# Reading a minibinder interface on YafQ

An arginine projects from a lysine-rich helix of the target, the mRNA interferase YafQ from an unclassified Candidatus Kentron. Its side chain offers a binder both a charged tip to pair with and a hydrocarbon stem to lean on.

Target sequence: MTHLSSRAGNKQIKEHKRFRQDLKRVLSRGYPLGKLKTVVSLLLEAEPLQAAHRDHALKGHYTGARECHIAPDWLLVYRVQDDVLHLLRTGSHADLF

Starting minibinder, 63 residues: QNLPEYSEEELEDAKEIHDLAVEQFKKQGGTEEEERAFFAVMYILFPAYYVYLEKEALKAAAQ

Backbone model:
């Protein structure tokens, strides 16, 4: 249990392979990593996202996952399960859909 | 729950992501102090790079 936080929320982060590939792509485009850090920190602490993040549940292939907007055309697809924050995908709408 | 052990692929991805983030800071004109503060937080969120660095340090010490 080397990565558990002792903060409120108390969740680990799991970066899925597709998320790591997506992250390399958006960073190469110059997407500001600080905005991703802010959203992930809120999710890890189980703090409420802002209205602008438009957080909502997904259906179909992504049933059980959620999507929010790091920026207007920068999405984060994630799932919280068993105290783990799963980072599944990130990128523009065109990248992911 | 068993703690995850990072695969070589995960460690290589963590290194590449770190290098891209450093490049972003340099292009934005960020100071060394700002970079250090940013990556202190990144260590908490994405610890695989720290594990990568530990493994590299152990390799160097074994020389």
């Amino acid at each position: 249990m080397t990565h558990l936080s002792s903060r409120a929320g108390n969740k680990q982060i799991k970066e899925h392979k597709r998320f790591r590939q997506d992250l390399k792509r958006v960073l190469s485009r110059g997407y500001p990593l600080g905005k991703l850090k802010t959203v992930v920190s809120l999710l890890l602490e189980a703090e409420p996202l802002q209205a602008a993040h438009r957080d909502h549940a997904l259906k179909g292939h992504y049933t059980g996952a959620r999507e929010c907007h790091i920026a207007p055309d920068w999405l984060l697809v994630y799932r919280v399960q068993d105290d783990v924050l799963h980072l599944l995908r990130t990128g523009s709408h065109a990248d992911l859909f | 729950q068993n703690l995850p052990e990072y695969s070589e692929e995960e460690l290589e991805d963590a290194k590449e992501i770190h290098d891209l983030a450093v490049e972003q800071f340099k292009k934005q004109g960020g100071t060394e102090e700002e970079e250090r503060a940013f990556f202190a937080v990144m260590y908490i969120l994405f610890p695989a790079y720290y594990v990568y660095l530990e493994k590299e340090a152990l390799k160097a010490a074994a020389q």

That arginine is target R20. The binder's first helix faces it and nearby lysines with E9, E10, D13 and E16, while the second helix lies over target L33 and K37. All structures and effects here are computed predictions, not measurements. Each design is compared with the parent, the best design so far, and its swaps are carried forward only where stated.

## The first helix and its surroundings

Swapping L to F at position 20 and F to Y at position 46 has a strongly negative predicted effect. On the first helix, F20 keeps target L27 but trades K24 for S28. In a binder loop, Y46 hydrogen-bonds to target E15 and leaves L87 for R20. The binder shifts, and its Q24 loses hydrogen bonds to the target backbone. Neither swap can be blamed separately.

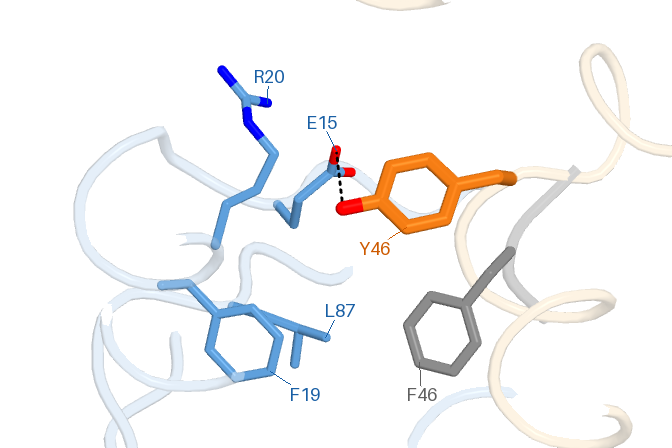
F to Y at position 46 near target E15, F19, R20 and L87, with the old side chain gray, the new one orange and target residues blue. Only one of the repeated predictions is pictured each time, with dashes for its possible hydrogen bonds; a bond that most other predictions lack is treated as absent in the text.

With L to I at position 3 and I to L at position 17, the predicted effect is strongly negative. In the parent, loop residue L3 has no lasting contact, while I17 rests against target R20 and L23. The new binder cannot be placed reliably. Altered branching at position 17 is a plausible cause, but it is not tested alone.

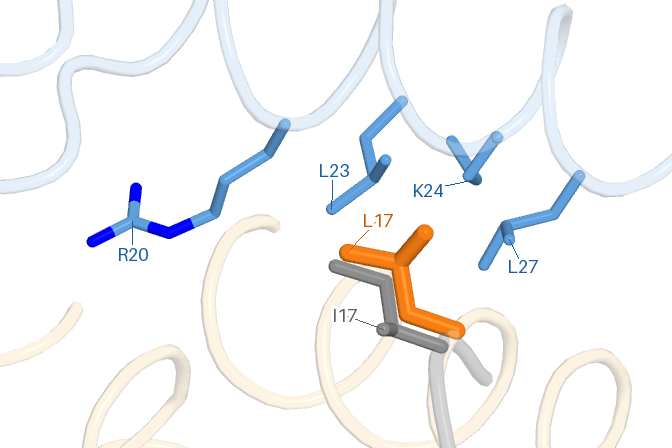
I to L at position 17, beside target R20, L23, K24 and L27.

For E to W at position 16, the predicted effect is large and negative. Binder E16 forms a salt bridge with target K24, which a bulky, uncharged indole cannot reproduce. That loss may explain the result, although there is no dependable model of where W16 sits.

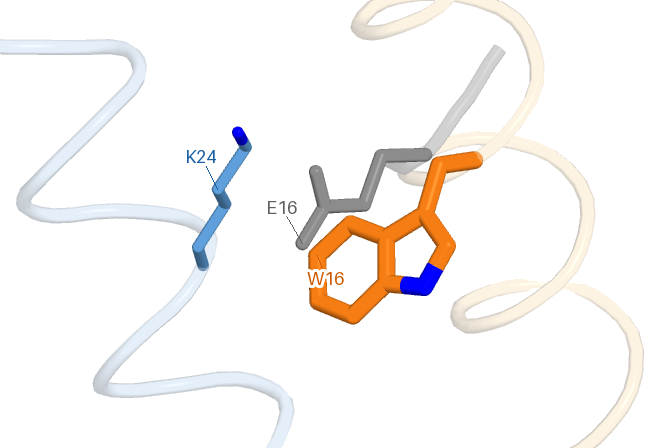
E to W at position 16, beside target K24.

Combining A to E at position 37 with P to K at position 47 is predicted to be neutral. These positions, on the second and third helices, make no persistent target contact before or after. Elsewhere, binder L45 reaches target V40 and binder F46 reaches target L23, without evident benefit.

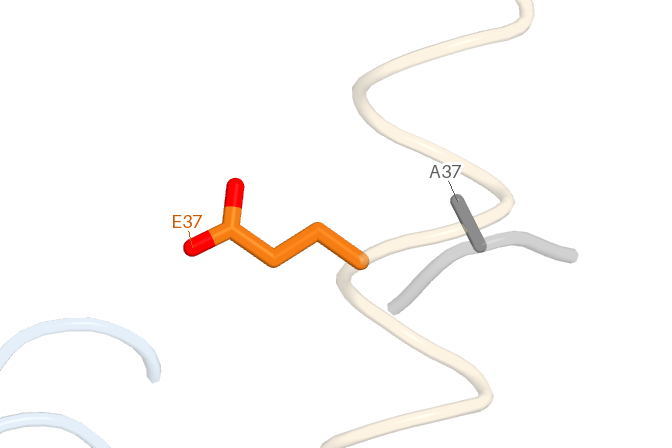
A to E at position 37, with no target residue near enough to draw.

L to Y at position 45 also has a neutral predicted effect. On the second helix, L45 only grazes target I13, K37, S41 and L44, whereas the larger tyrosine settles against S41 and L44. There appears to be room for a ring here, but little reward for supplying one.

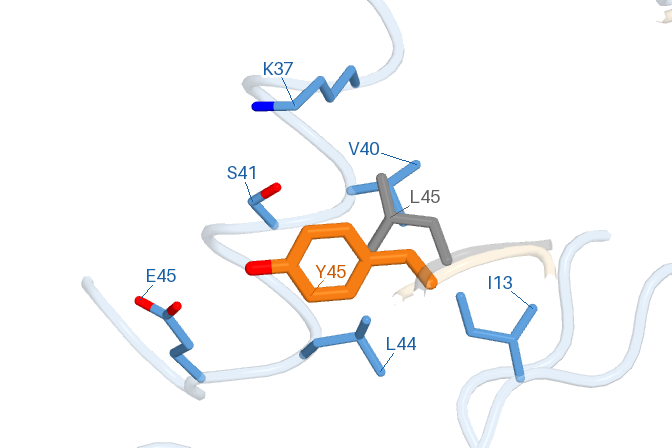
L to Y at position 45, among target I13, K37, V40, S41 and L44.

## The acidic row and the neighboring helix

The predicted effect of E to W at position 9 is negative. Binder E9 lies along target K17 and pairs with its charge, while W9 finds no stable partner and the binder shifts. The larger side chain apparently offers nothing to replace the salt bridge.

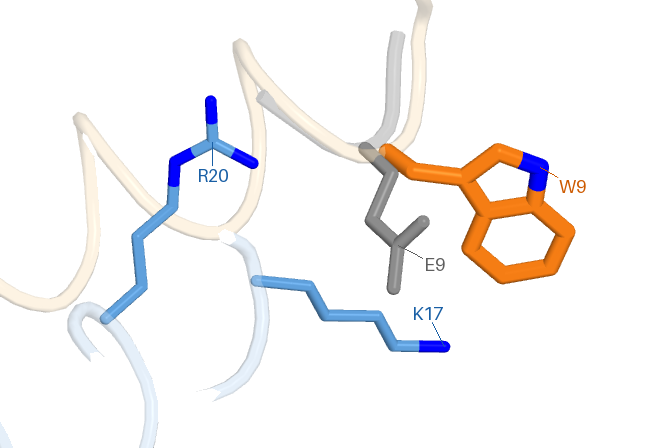
E to W at position 9, near target K17 and R20.

Next door, E to M at position 10 comes out neutral in the prediction. Salt bridges to target K14 and R20 give way to methionine lying against R20. The binder moves, bringing its V41 onto target L33 and L36, so new nonpolar contacts may offset the lost charge pairing.

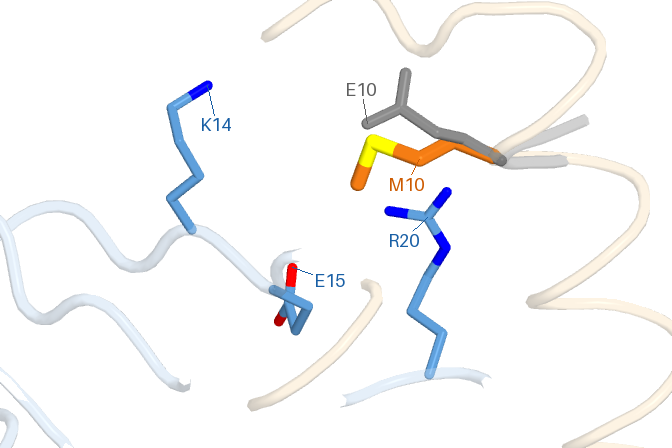
E to M at position 10, near target K14, E15 and R20.

A design with E to A at position 10 and D to N at position 13 has a strongly negative predicted effect. The parent's D13 bridges target R20 and K24, and asparagine keeps its approximate shape without its charge. No reliable arrangement emerges for this design. Since position 10 can lose its charge to methionine, suspicion falls on position 13, though alanine may contribute.

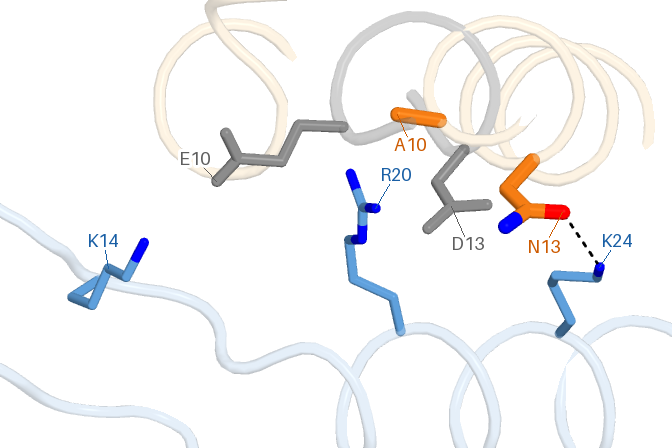
D to N at position 13 and E to A at position 10, with target K14, R20 and K24.

For D to E at position 13 together with L to Y at position 45, the predicted effect is strongly negative. Y45 fits against the target and hydrogen-bonds to its S41. However, E13 keeps target R20 while losing K24, and binder E9 and E10 lose their bridges to target K17 and K14. The tyrosine is neutral alone, which suggests that the longer acid upsets the charged row.

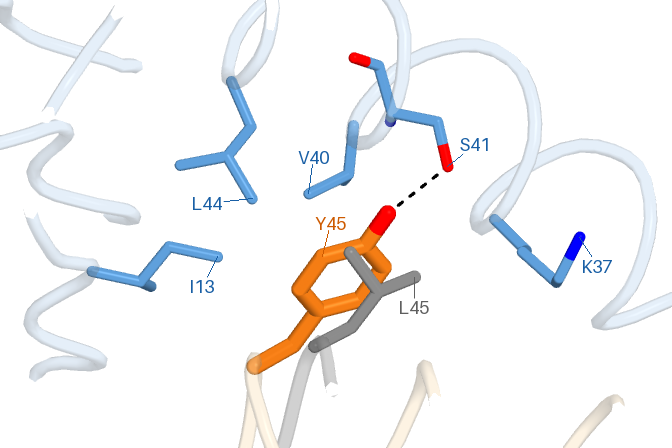
L to Y at position 45, with target I13, K37, V40, S41 and L44.

## The second helix over target L33 and K37

V to Y at position 41 leaves the prediction essentially unchanged. Tyrosine preserves valine's contact with target K37 and adds a hydrogen bond to target S41. Such a bond may gain little because both hydroxyls could otherwise bond to water.

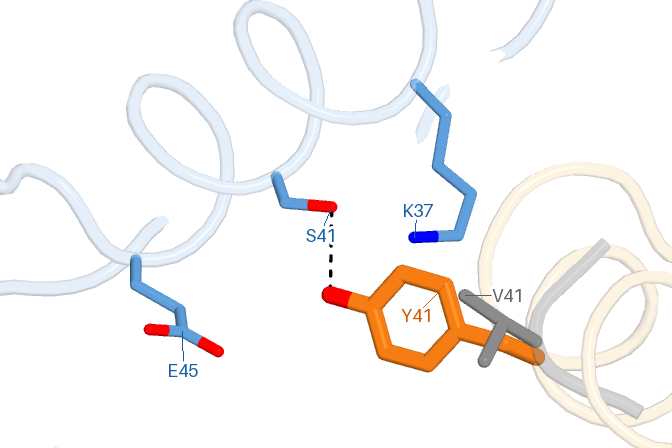
V to Y at position 41, near target K37, S41 and E45.

Swapping F to R at position 38 and V to T at position 51 has a positive predicted effect, and this design becomes the parent. F38 covers target L33, G34 and K37, whereas R38 merely brushes L33. Position 51, on the third helix, has no regular contact either way. The binder resettles so that its D13 hydrogen-bonds to target Q21 and its V41 meets target L33 and L36. This comparison alone cannot divide the credit.

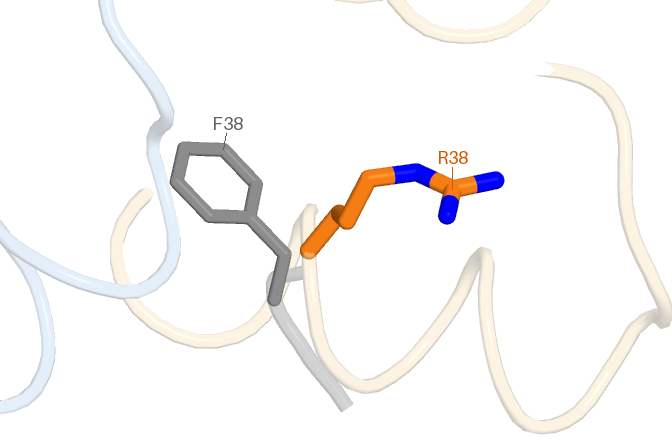
F to R at position 38, with the old binder laid onto the new pose and no target residue close enough to draw.

Against this parent, M to F at position 42 plus F to I at position 46 gives a negative predicted effect. F42 loses methionine's contact with target L33. The backbone of I46 hydrogen-bonds to target E15, but the recently gained contacts with target Q21 and L36 disappear.

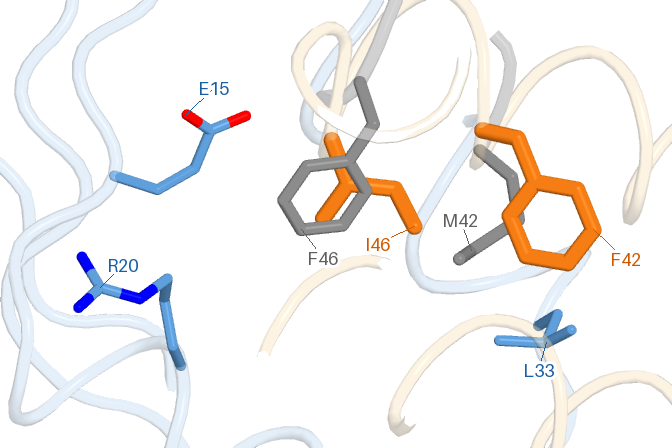
F to I at position 46 and M to F at position 42, with target E15, R20 and L33.

Taken alone, M to F at position 42 is again negative in the prediction. Contact with target L33 vanishes as before, so this swap could account for the preceding result. A rigid ring may be unable to follow the path of a flexible methionine.

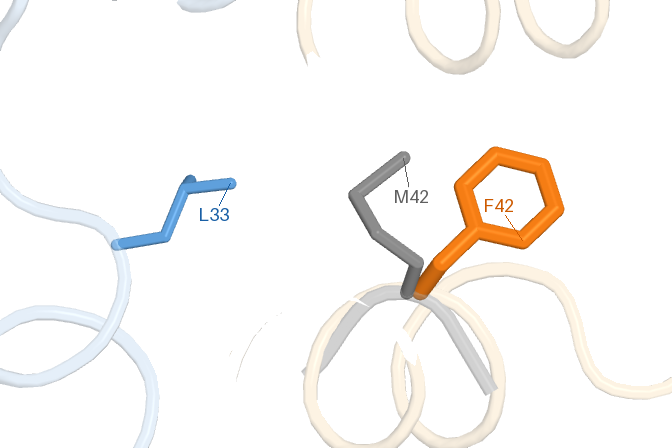
M to F at position 42, near target L33.

## Charge pairing around target K24

E to K at position 16 has a negative predicted effect. The new lysine still lies against target K24, but like charges now replace the salt bridge. Together with the tryptophan result, this suggests that position 16 needs negative charge as well as contact.

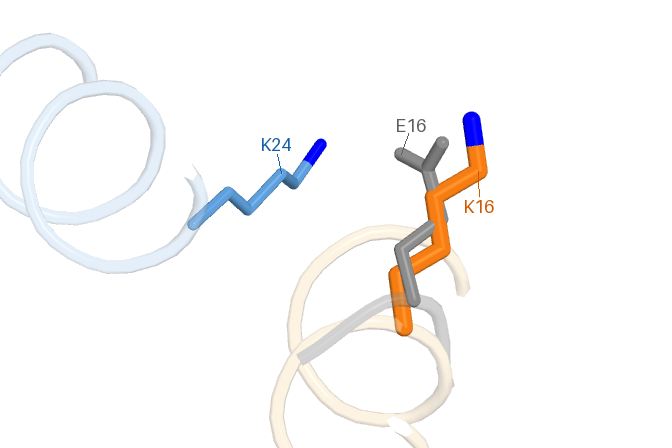
E to K at position 16, beside target K24.

When E to Q at position 10 accompanies D to E at position 13, the predicted effect is strongly negative. Q10 gives up the bridge to target K14. E13 pairs with both target R20 and K24 this time, but loses the hydrogen bond to Q21. Every design that replaces D13 fares badly, suggesting that length matters alongside charge, although each carries another swap.

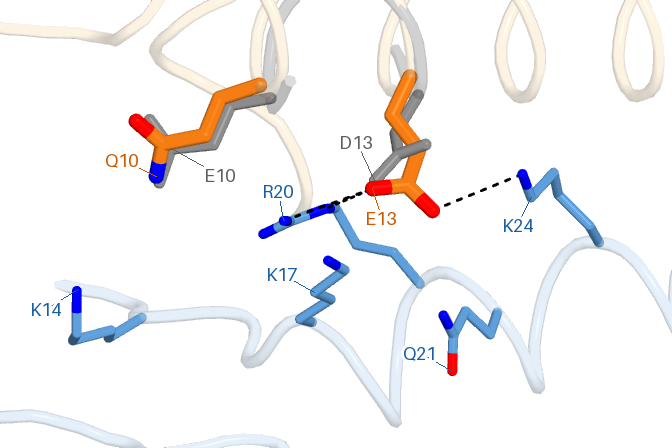
D to E at position 13 and E to Q at position 10, with target K14, K17, R20, Q21 and K24.

## The target's leucines and their borders

Returning R to F at position 38 is neutral in the prediction. The ring restores fuller contact with target L33 to no clear advantage, and the parent keeps R38. This design differs from the start only by T51, which points to that swap as the likelier source of the earlier gain. The contacts do not explain why.

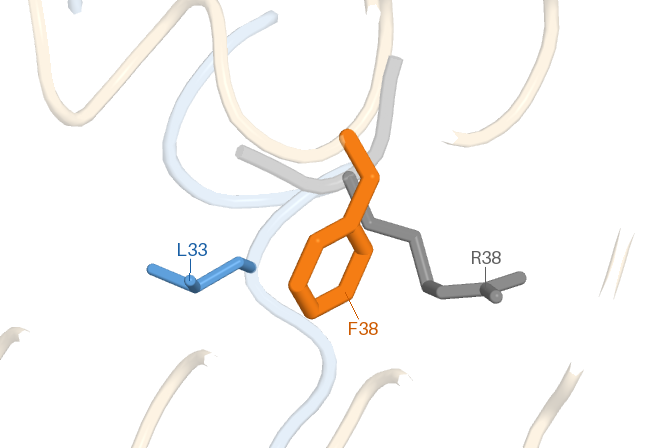
R to F at position 38, beside target L33.

For A to S at position 21, the predicted effect is positive, and the swap joins the parent. Either residue only skims target L27 and L33. Nearby on the first helix, I17 gains contact with target L27, and Q24 with target G30. Serine may subtly adjust how the helix sits, since its own contacts offer no explanation.

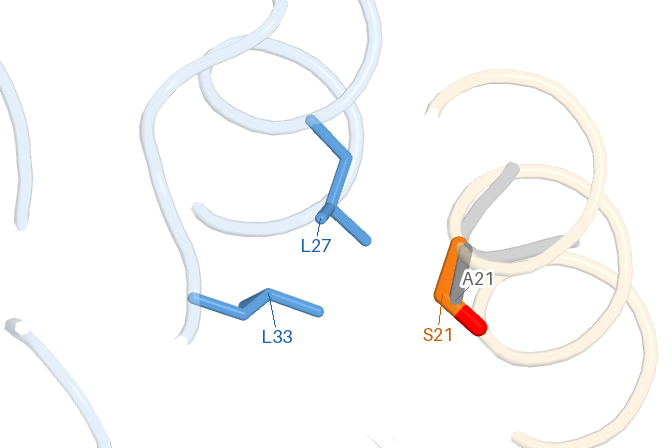
A to S at position 21, near target L27 and L33.

L to R at position 45 produces a strongly negative predicted effect. In this parent, L45 rests against target E15. Arginine hardly reaches that acid and forms no salt bridge, while the binder shifts and loses the new contacts of its I17 and Q24. Given that tyrosine is tolerated in an earlier parent, charge beside the target's nonpolar I13, V40 and L44 may be the difficulty.

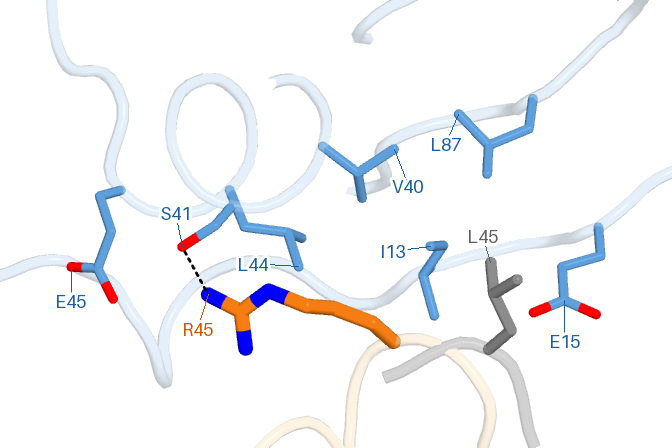
L to R at position 45, among target I13, E15, V40, L44 and L87.

Pairing L to Q at position 20 with M to L at position 42 has a negative predicted effect. Q20 keeps contact with target K24 and L27 and hydrogen-bonds to the K24 backbone, while L42 sits more fully on target L33. The contacts alone do not explain the decline. Placing a polar amide against target L27 may be costly, but the swaps are not separated.

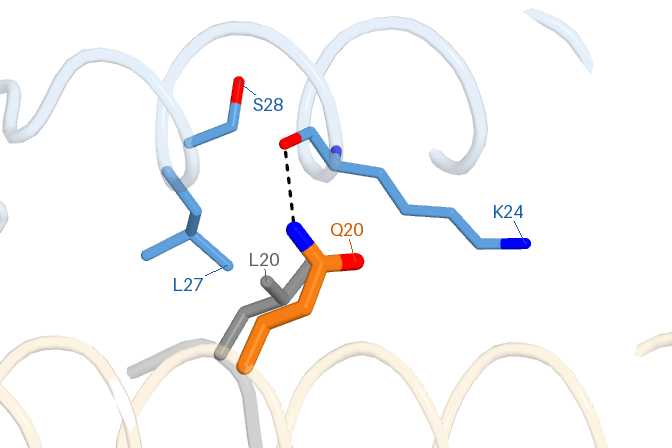
L to Q at position 20, with target K24, L27 and S28.

## The whole interface

The best design carries A to S at position 21, F to R at position 38 and V to T at position 51. Relative to the start, the predicted effect is strongly positive, and the interface is modelled with confidence.

Its sequence: QNLPEYSEEELEDAKEIHDLSVEQFKKQGGTEEEERARFAVMYILFPAYYTYLEKEALKAAAQ

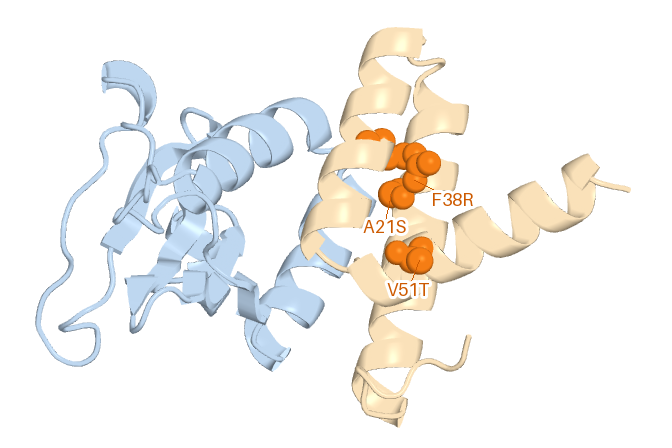
The final complex, with the target pale blue, the binder pale orange and side chains that differ from the start as orange spheres.

The predictions favor an acidic first helix, with E9 facing target K17, the short D13 between target R20 and K24, and E16 paired with K24. Position 10 accepts methionine as well as glutamate. Beside these charges, they favor keeping aliphatic I17 and L20 against target L27 and its neighbors, with serine at position 21 and, away from the interface, probably threonine at position 51.

The second helix, where V41 covers target L33, L36 and K37, is more permissive: position 38 takes arginine or phenylalanine, and tyrosine at 41 or 45 is neutral in the starting design. The predictions argue against phenylalanine at 42, arginine at 45, and giving up the native acids at 9, 13 or 16.